The binder covers a largely helical, hydrophobic patch on an enoyl-CoA hydratase from Acidobacteriota, where phenylalanines lie among valine, leucine and methionine side chains.

Target sequence, possibly one domain of the enzyme: MHGPAVGIGFSYVLASDISVATREATFSQSFVRVGLMPDGGSTYFLPGLVGYARAFELMATGATIKAEEALRLGLVNHVVPREELDPMVDALAARLAAAPQPALARIKAALSRGEQERLAAALDFEAEGQADCFASSDFLEGVTAFMQKRAPVFGKGKG

Starting design, a 64-residue minibinder: HMTVEEFAERTARRYERQGARLDEQDRADIRHYASLLHDAPEFSEGQLAQIIIALVNHARAARQ

A model of the two together, with the target as the first chain:
Amino acid sequence: MHGPAVGIGFSYVLASDISVATREATFSQSFVRVGLMPDGGSTYFLPGLVGYARAFELMATGATIKAEEALRLGLVNHVVPREELDPMVDALAARLAAAPQPALARIKAALSRGEQERLAAALDFEAEGQADCFASSDFLEGVTAFMQKRAPVFGKGKG
Amino acid sequence: HMTVEEFAERTARRYERQGARLDEQDRADIRHYASLLHDAPEFSEGQLAQIIIALVNHARAARQ
Repeated sequence: MHGPAVGIGFSYVLASDISVATREATFSQSFVRVGLMPDGGSTYFLPGLVGYARAFELMATGATIKAEEALRLGLVNHVVPREELDPMVDALAARLAAAPQPALARIKAALSRGEQERLAAALDFEAEGQADCFASSDFLEGVTAFMQKRAPVFGKGKG
Repeated sequence: HMTVEEFAERTARRYERQGARLDEQDRADIRHYASLLHDAPEFSEGQLAQIIIALVNHARAARQ
């Protein structure tokens, strides 16, 4: 990841298992700013990386964090200057290519055991919740305010 | 880099694949929202398309 990351997902560079960001990268879960919840599996992945409490805070506030904070929280494995990104990725790839491949396959299998089922459940739950969010007056206000470049005022539709 | 018109057309096709039957007003609304949202860096293209579809759903409901 070389620049801002917003909404779903983080840049990763090696086989989705290791992530590297540049110093300029930023991260946020922007959905709440328009009255939506995260999707794309974020409610499964993010707490696995940073723990429940931090994941909730990031999702609920939509806070933007910088690469240094993302590294401290465990969102990314490495943060480097932009010019060092490719050399670092190449070095990591070479090291992994030289490692015992059957052992790496077993490590990945062990770490991801049951993940397919848990992720599928999270995706289903996200889809149901997001449909409710999309139907809400808060979503309409949130997106309208976003398009108008103003702060949203949530809660107006309770009447 | 995708034009506003290309983004609007892709969004309309996505909506149709979800089962919608789009009339002229729906297509006009999609183009309008696409012009406002096309380059928003806060969301991916797919997220923006879903946002637009939800906005059009609201507009369709309000016309009923």

The binder's second helix and the following loop lie against the target's Phe146 and Met147, with the loop also reaching Val34. Its third helix runs from the target's Ile8 and Phe31 across Phe134, Phe139 and Val143. Structures and outcomes alike are computed, so each verdict reflects a predicted interface rather than an experiment. Every variant is built on and compared with the reference, the best design so far.

## Variant 1: Phe43Leu + Ala54Leu

The binder's Phe43, in the loop, rests on the target's Val34 and Phe146, while Ala54 in helix 3 faces Phe134 and Phe139. With leucine at both positions, the design ranks far lower. No reliable binding arrangement emerges. Losing an aromatic ring, crowding the alanine site, or both could be responsible.

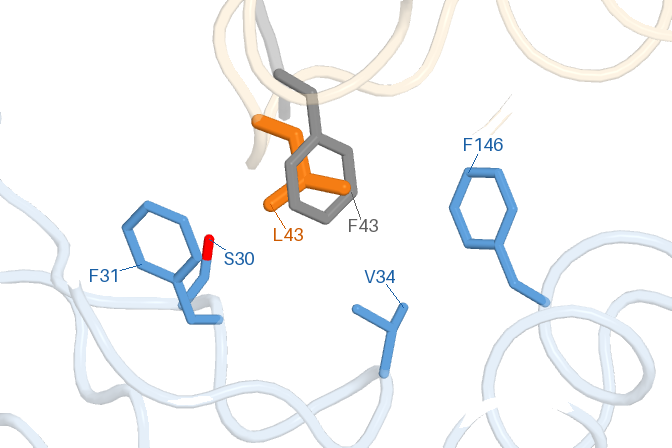
Phe43Leu beside the target's Phe31, Val34 and Phe146, with the old side chain gray, the new one orange and target residues blue. Here and below, any dashes link polar atoms that lie close in one sampled model; the discussion ignores those that don't recur across predictions.

## Variant 2: Ala40Leu + His58Trp

Ala40 in the binder's loop touches the target's Phe146. His58, in helix 3, hydrogen-bonds to the backbone of the target's Phe134 and lies against Ala135 and Phe139. The variant is inferior by the score.

Leu40 still meets Phe146, and Trp58 keeps the hydrogen bond while extending to the target's Ser136, Ser137 and Leu140. However, the binder's Glu42 loses contact with Phe146. The added bulk may unsettle the loop, though neither mutation can be singled out.

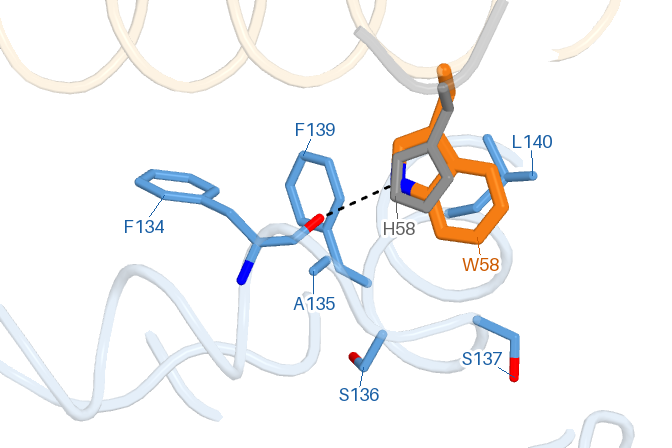
His58Trp with the target's Phe134, Ala135, Ser136, Ser137, Phe139 and Leu140.

## Variant 3: Glu42Asp + Gln47Arg

The binder's Glu42 leans on the target's Phe146, and Gln47 in helix 3 contacts Ile8 and Phe31. Replacing both leaves the ranking essentially unchanged.

Arg47 keeps Phe31, leaves Ile8 and forms a salt bridge with the target's Asp39. The shorter Asp42 gives up Phe146 and only grazes Ser30. Gain and loss may cancel, or both may be small. The starting design remains the reference.

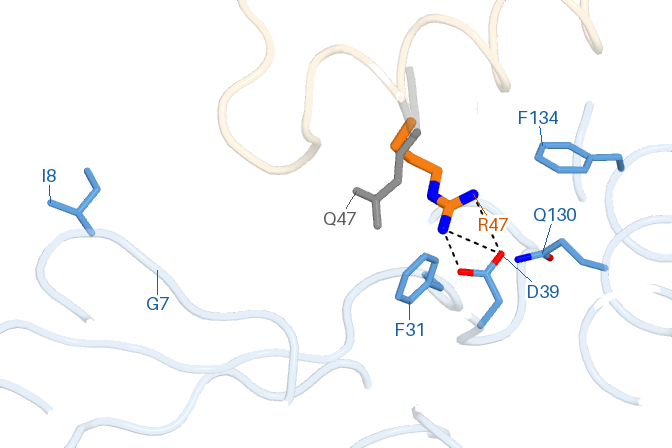
Gln47Arg near the target's Ile8, Phe31 and Asp39.

## Variant 4: Ala54Val

Here the binder's Ala54, which sits against the target's Phe134 and Phe139, changes alone. Valine is expected to reduce affinity sharply. The complex can no longer be modelled with confidence. A branched side chain probably holds helix 3 away from the two rings, and valine also suits helices less well than alanine.

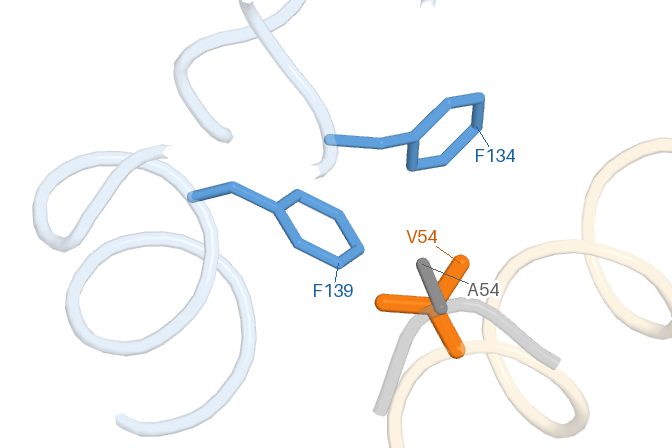
Ala54Val facing the target's Phe134 and Phe139.

## Variant 5: His58Asp

This mutation replaces the binder histidine that bonds to the target's Phe134 backbone and touches Ala135 and Phe139. The design ranks much lower, and its placement on the target becomes uncertain. Aspartate is short, negatively charged and normally unable to donate a hydrogen bond, so it likely replaces neither the ring's packing nor its polar contact.

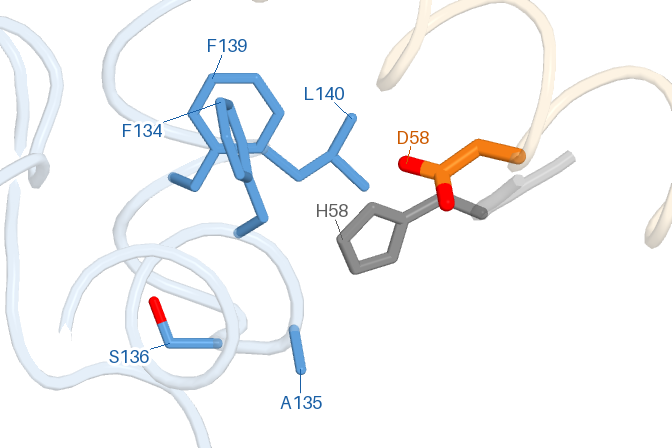
His58Asp beside the target's Phe134, Ala135 and Phe139.

## Variant 6: Ala54Trp

Tryptophan puts a large aromatic ring where the binder's Ala54 meets the target's Phe134 and Phe139. By the score, the result is greatly inferior. No dependable complex is predicted. Aromatic rings often pack well together, but they need room, and this site appears to offer little beyond a methyl group.

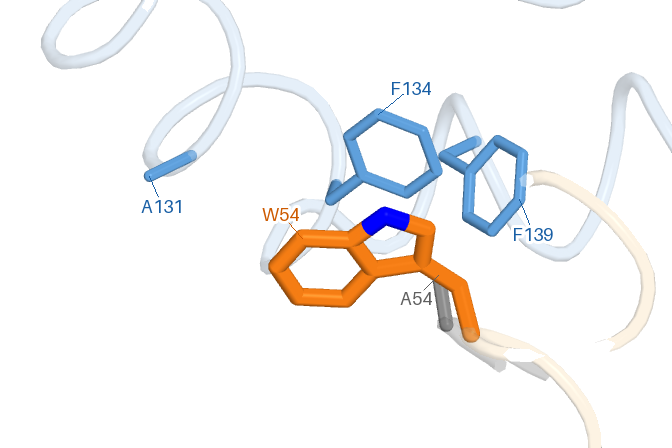
Ala54Trp with the target's Ala131, Phe134 and Phe139.

## Variant 7: Gln50Glu + Leu55Val

In the binder's helix 3, Gln50 brushes the target's Phe134, whereas Leu55 spans Phe139, Val143 and Met147. The pair of mutations is expected to reduce affinity.

Glu50 is as peripheral as the glutamine was. Val55 retains Phe139 and Val143 but falls short of Met147. That lost reach is a plausible cause, although its effect is not separated from that of the new charge.

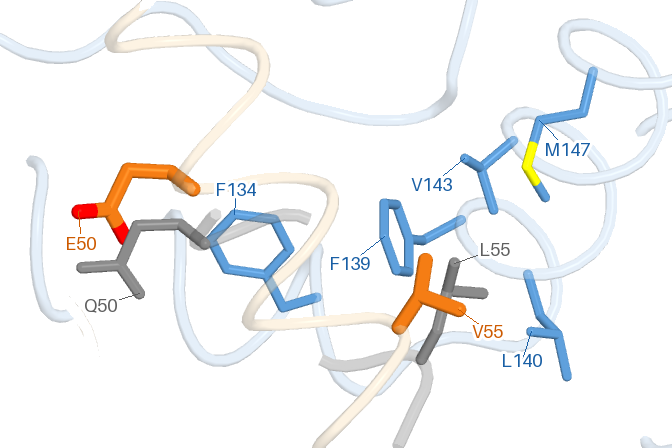
Leu55Val and Gln50Glu near the target's Phe134, Phe139, Val143 and Met147.

## Variant 8: Leu55Lys

The binder's Leu55, resting on the target's Phe139, Val143 and Met147, now becomes lysine. This variant falls far below the reference, with no trustworthy docking arrangement. Lysine has ample length, but pressing its charged tip against nonpolar residues would strip away water without supplying a partner.

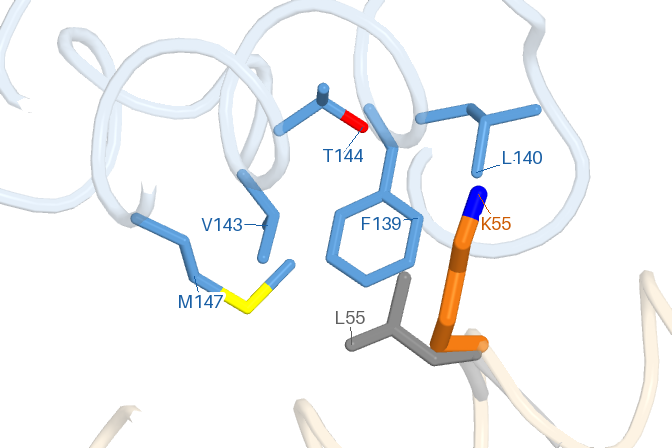
Leu55Lys, with the variant laid onto the earlier design's pose, near the target's Phe139, Val143 and Met147.

## Variant 9: Gln47His + Gln50Glu

The binder's Gln47 contacts the target's Ile8 and Phe31, and Gln50 lightly touches Phe134. The double mutant is superior by the score and becomes the reference.

His47 leaves Ile8, stays on Phe31 and hydrogen-bonds to the target's Asp39, while Glu50 still only skims Phe134. A compact polar ring could suit this junction of aromatic and acidic residues. The contacts point toward histidine, but the gain belongs to the pair, and both mutations are carried forward.

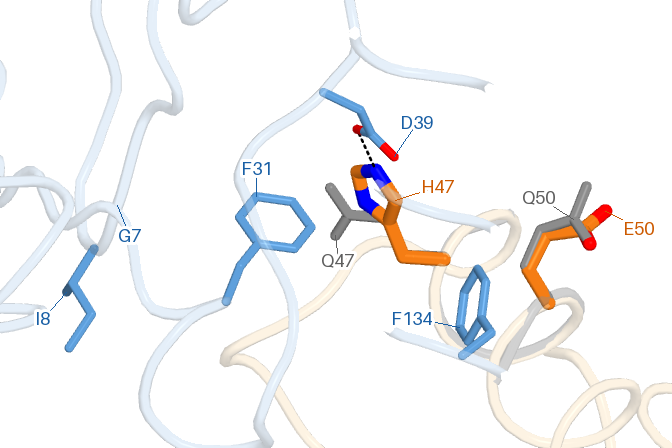
Gln47His and Gln50Glu with the target's Ile8, Phe31, Asp39 and Phe134.

## Variant 10: Leu37Val

Leu37, in the binder's helix 2, lies against the target's Phe146 and Met147. Shortening it to valine lowers the ranking steeply. Val37 touches the same two residues, so the contacts do not explain the drop. Looser packing or a less stable helix is possible.

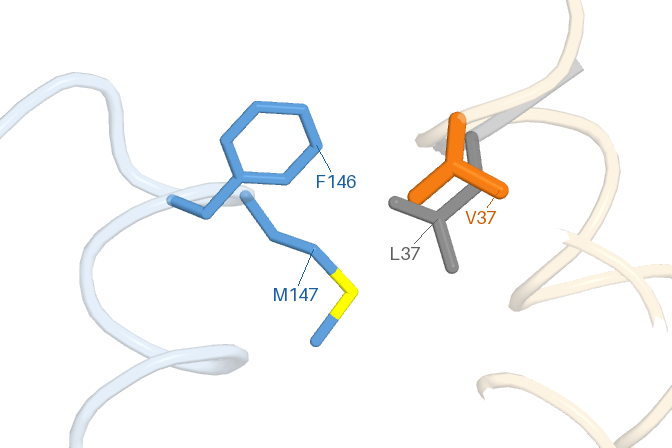
Leu37Val against the target's Phe146 and Met147.

## Variant 11: His47Trp

The binder's His47 combines packing on the target's Phe31 with a hydrogen bond to Asp39. Tryptophan in its place ranks lower.

Trp47 touches the target's Phe31, Leu36, Asp39 and Phe134, but the hydrogen bond disappears. The binder's Phe43 also loses contact with Phe31, and its Ile51 with the target's Leu36. The larger ring seems to win its contacts at its neighbors' expense.

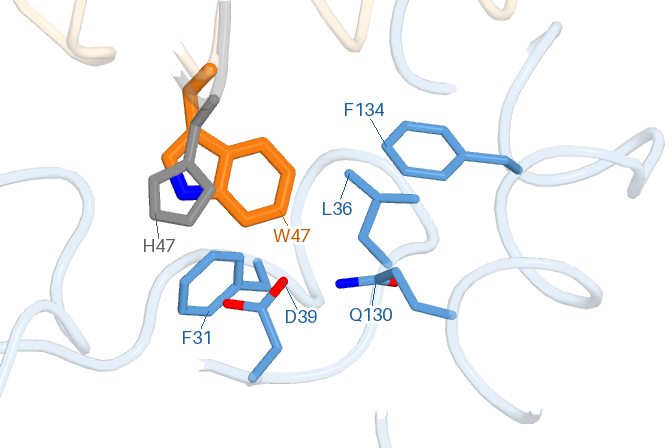
His47Trp among the target's Phe31, Leu36, Asp39 and Phe134.

## Variant 12: His47Gln + Ala54Met

The binder's His47, partner to the target's Phe31 and Asp39, reverts to glutamine, and Ala54, facing Phe134 and Phe139, becomes methionine. A large loss of affinity is predicted. The binder finds no convincing position. Since the starting design accommodates Gln47, and valine and tryptophan each disrupt position 54 alone, methionine is the likelier cause.

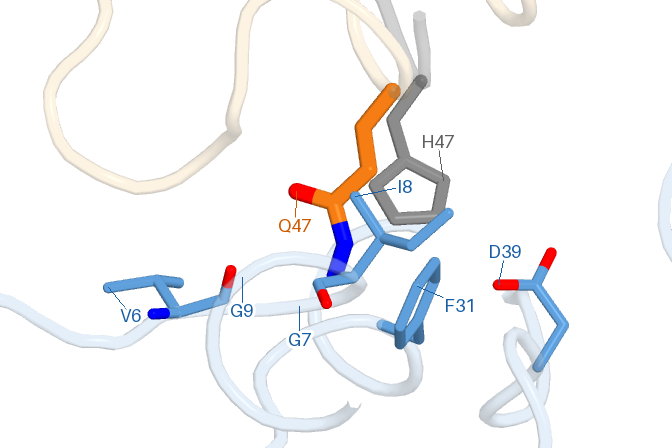
His47Gln near the target's Ile8, Phe31 and Asp39.

## Variant 13: Ile51Met

Ile51, in the binder's helix 3, contacts the target's Leu36, Phe139 and Val143. Methionine is expected to enhance affinity, and this variant becomes the reference.

Met51 keeps Phe139 and Val143 and loses the target's Leu36, so no added contact accounts for the gain. Its flexible, unbranched chain may fit the surface more comfortably, and methionine generally favors helices.

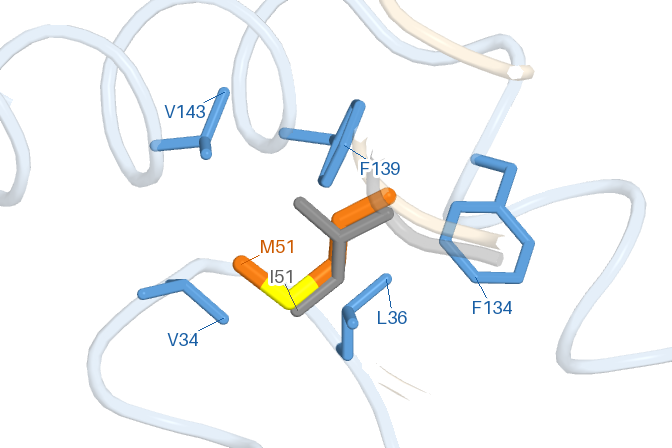
Ile51Met with the target's Leu36, Phe139 and Val143.

## Variant 14: Leu55Tyr + His58Ile

The binder's Leu55 covers the target's Phe139, Val143 and Met147. His58 bonds to the Phe134 backbone and, in this reference, touches Ala135, Phe139 and Leu140. Changing both gives a far inferior score and no credible model of the complex. Tyrosine may be too bulky, and isoleucine's side chain cannot hydrogen-bond. Either could suffice.

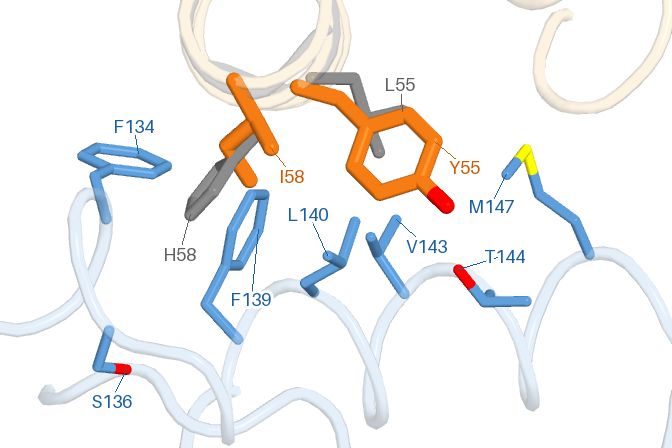
Leu55Tyr and His58Ile, with the variant laid onto the earlier design's pose, near the target's Phe134, Phe139, Val143 and Met147.

## Variant 15: Tyr33Glu + His47Gln

Tyr33 in the binder's helix 2 rests on the target's Met147, and His47 engages Phe31 and Asp39. This combination ranks below the reference.

Glu33 scarcely reaches Met147, and Gln47 keeps Phe31 without bonding to Asp39. Other contacts shift too: the binder's Leu37 gains Val143, Met51 trades Val143 for the target's Leu36, and Leu55 leaves Met147. Poorer coverage of Met147 and the missing hydrogen bond may both contribute.

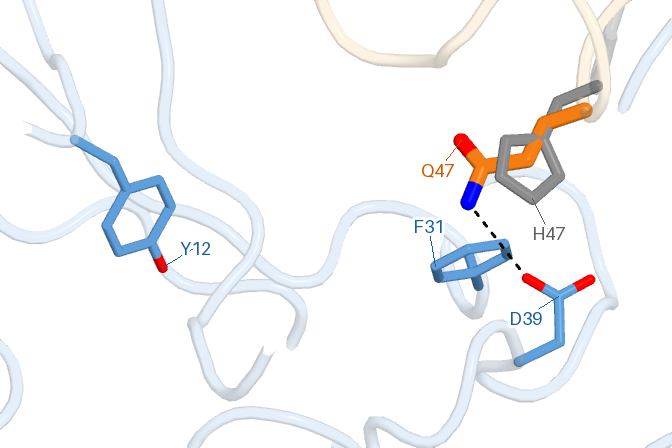
His47Gln beside the target's Tyr12, Phe31 and Asp39.

## Variant 16: His58Asp

Aspartate again replaces the binder's His58, which bonds to the target's Phe134 backbone and touches Ala135, Phe139 and Leu140, this time alongside His47, Glu50 and Met51. The variant ranks far lower.

Asp58 retains only Leu140. Elsewhere, the binder's Glu42, Phe43 and Leu55 lose the target's Phe146, Ser30 and Met147, respectively. Such scattered losses suggest that His58 helps position the whole binder.

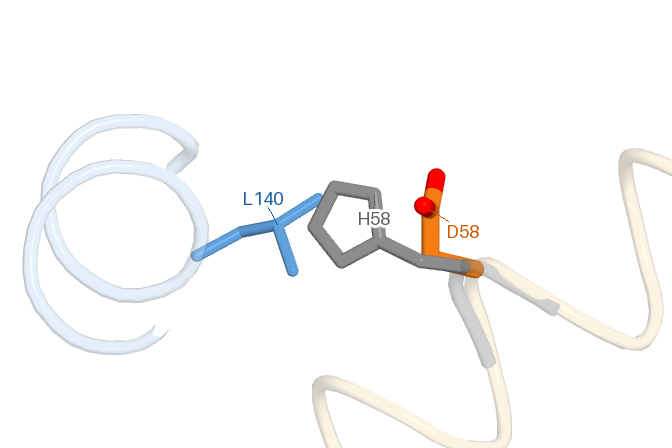
His58Asp near the target's Leu140, with the old binder laid onto the new pose.

## The resulting design

The best design overall is variant 13, which carries Gln47His + Gln50Glu + Ile51Met. It ranks far above the starting design, and its interface is predicted with confidence.

Final sequence: HMTVEEFAERTARRYERQGARLDEQDRADIRHYASLLHDAPEFSEGHLAEMIIALVNHARAARQ

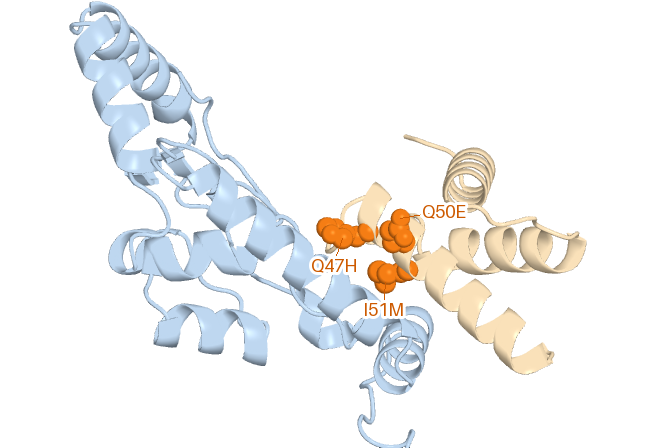
The whole final complex, with the target pale blue, the binder pale orange and side chains that differ from the start as orange spheres.

The predictions favor a closely fitted hydrophobic face with a hydrogen bond near each end of the binder's helix 3 contact surface. At one end, His47 meets the target's Phe31 and Asp39. At the other, His58 meets the Phe134 backbone. Between them, binder position 51 prefers methionine to isoleucine, position 54 is best left as alanine, and position 55 suits a leucine that reaches the target's Met147. Leu37 is favored against the target's Phe146 and Met147. Tyr33 and Phe43 extend the binder's nonpolar face and Glu50 lies at its edge, but their individual contributions remain unresolved.

The same predictions argue against enlarging binder position 54, shortening 37 to valine, placing a charge at 55 or aspartate at 58, and adding bulk merely to touch more of the target.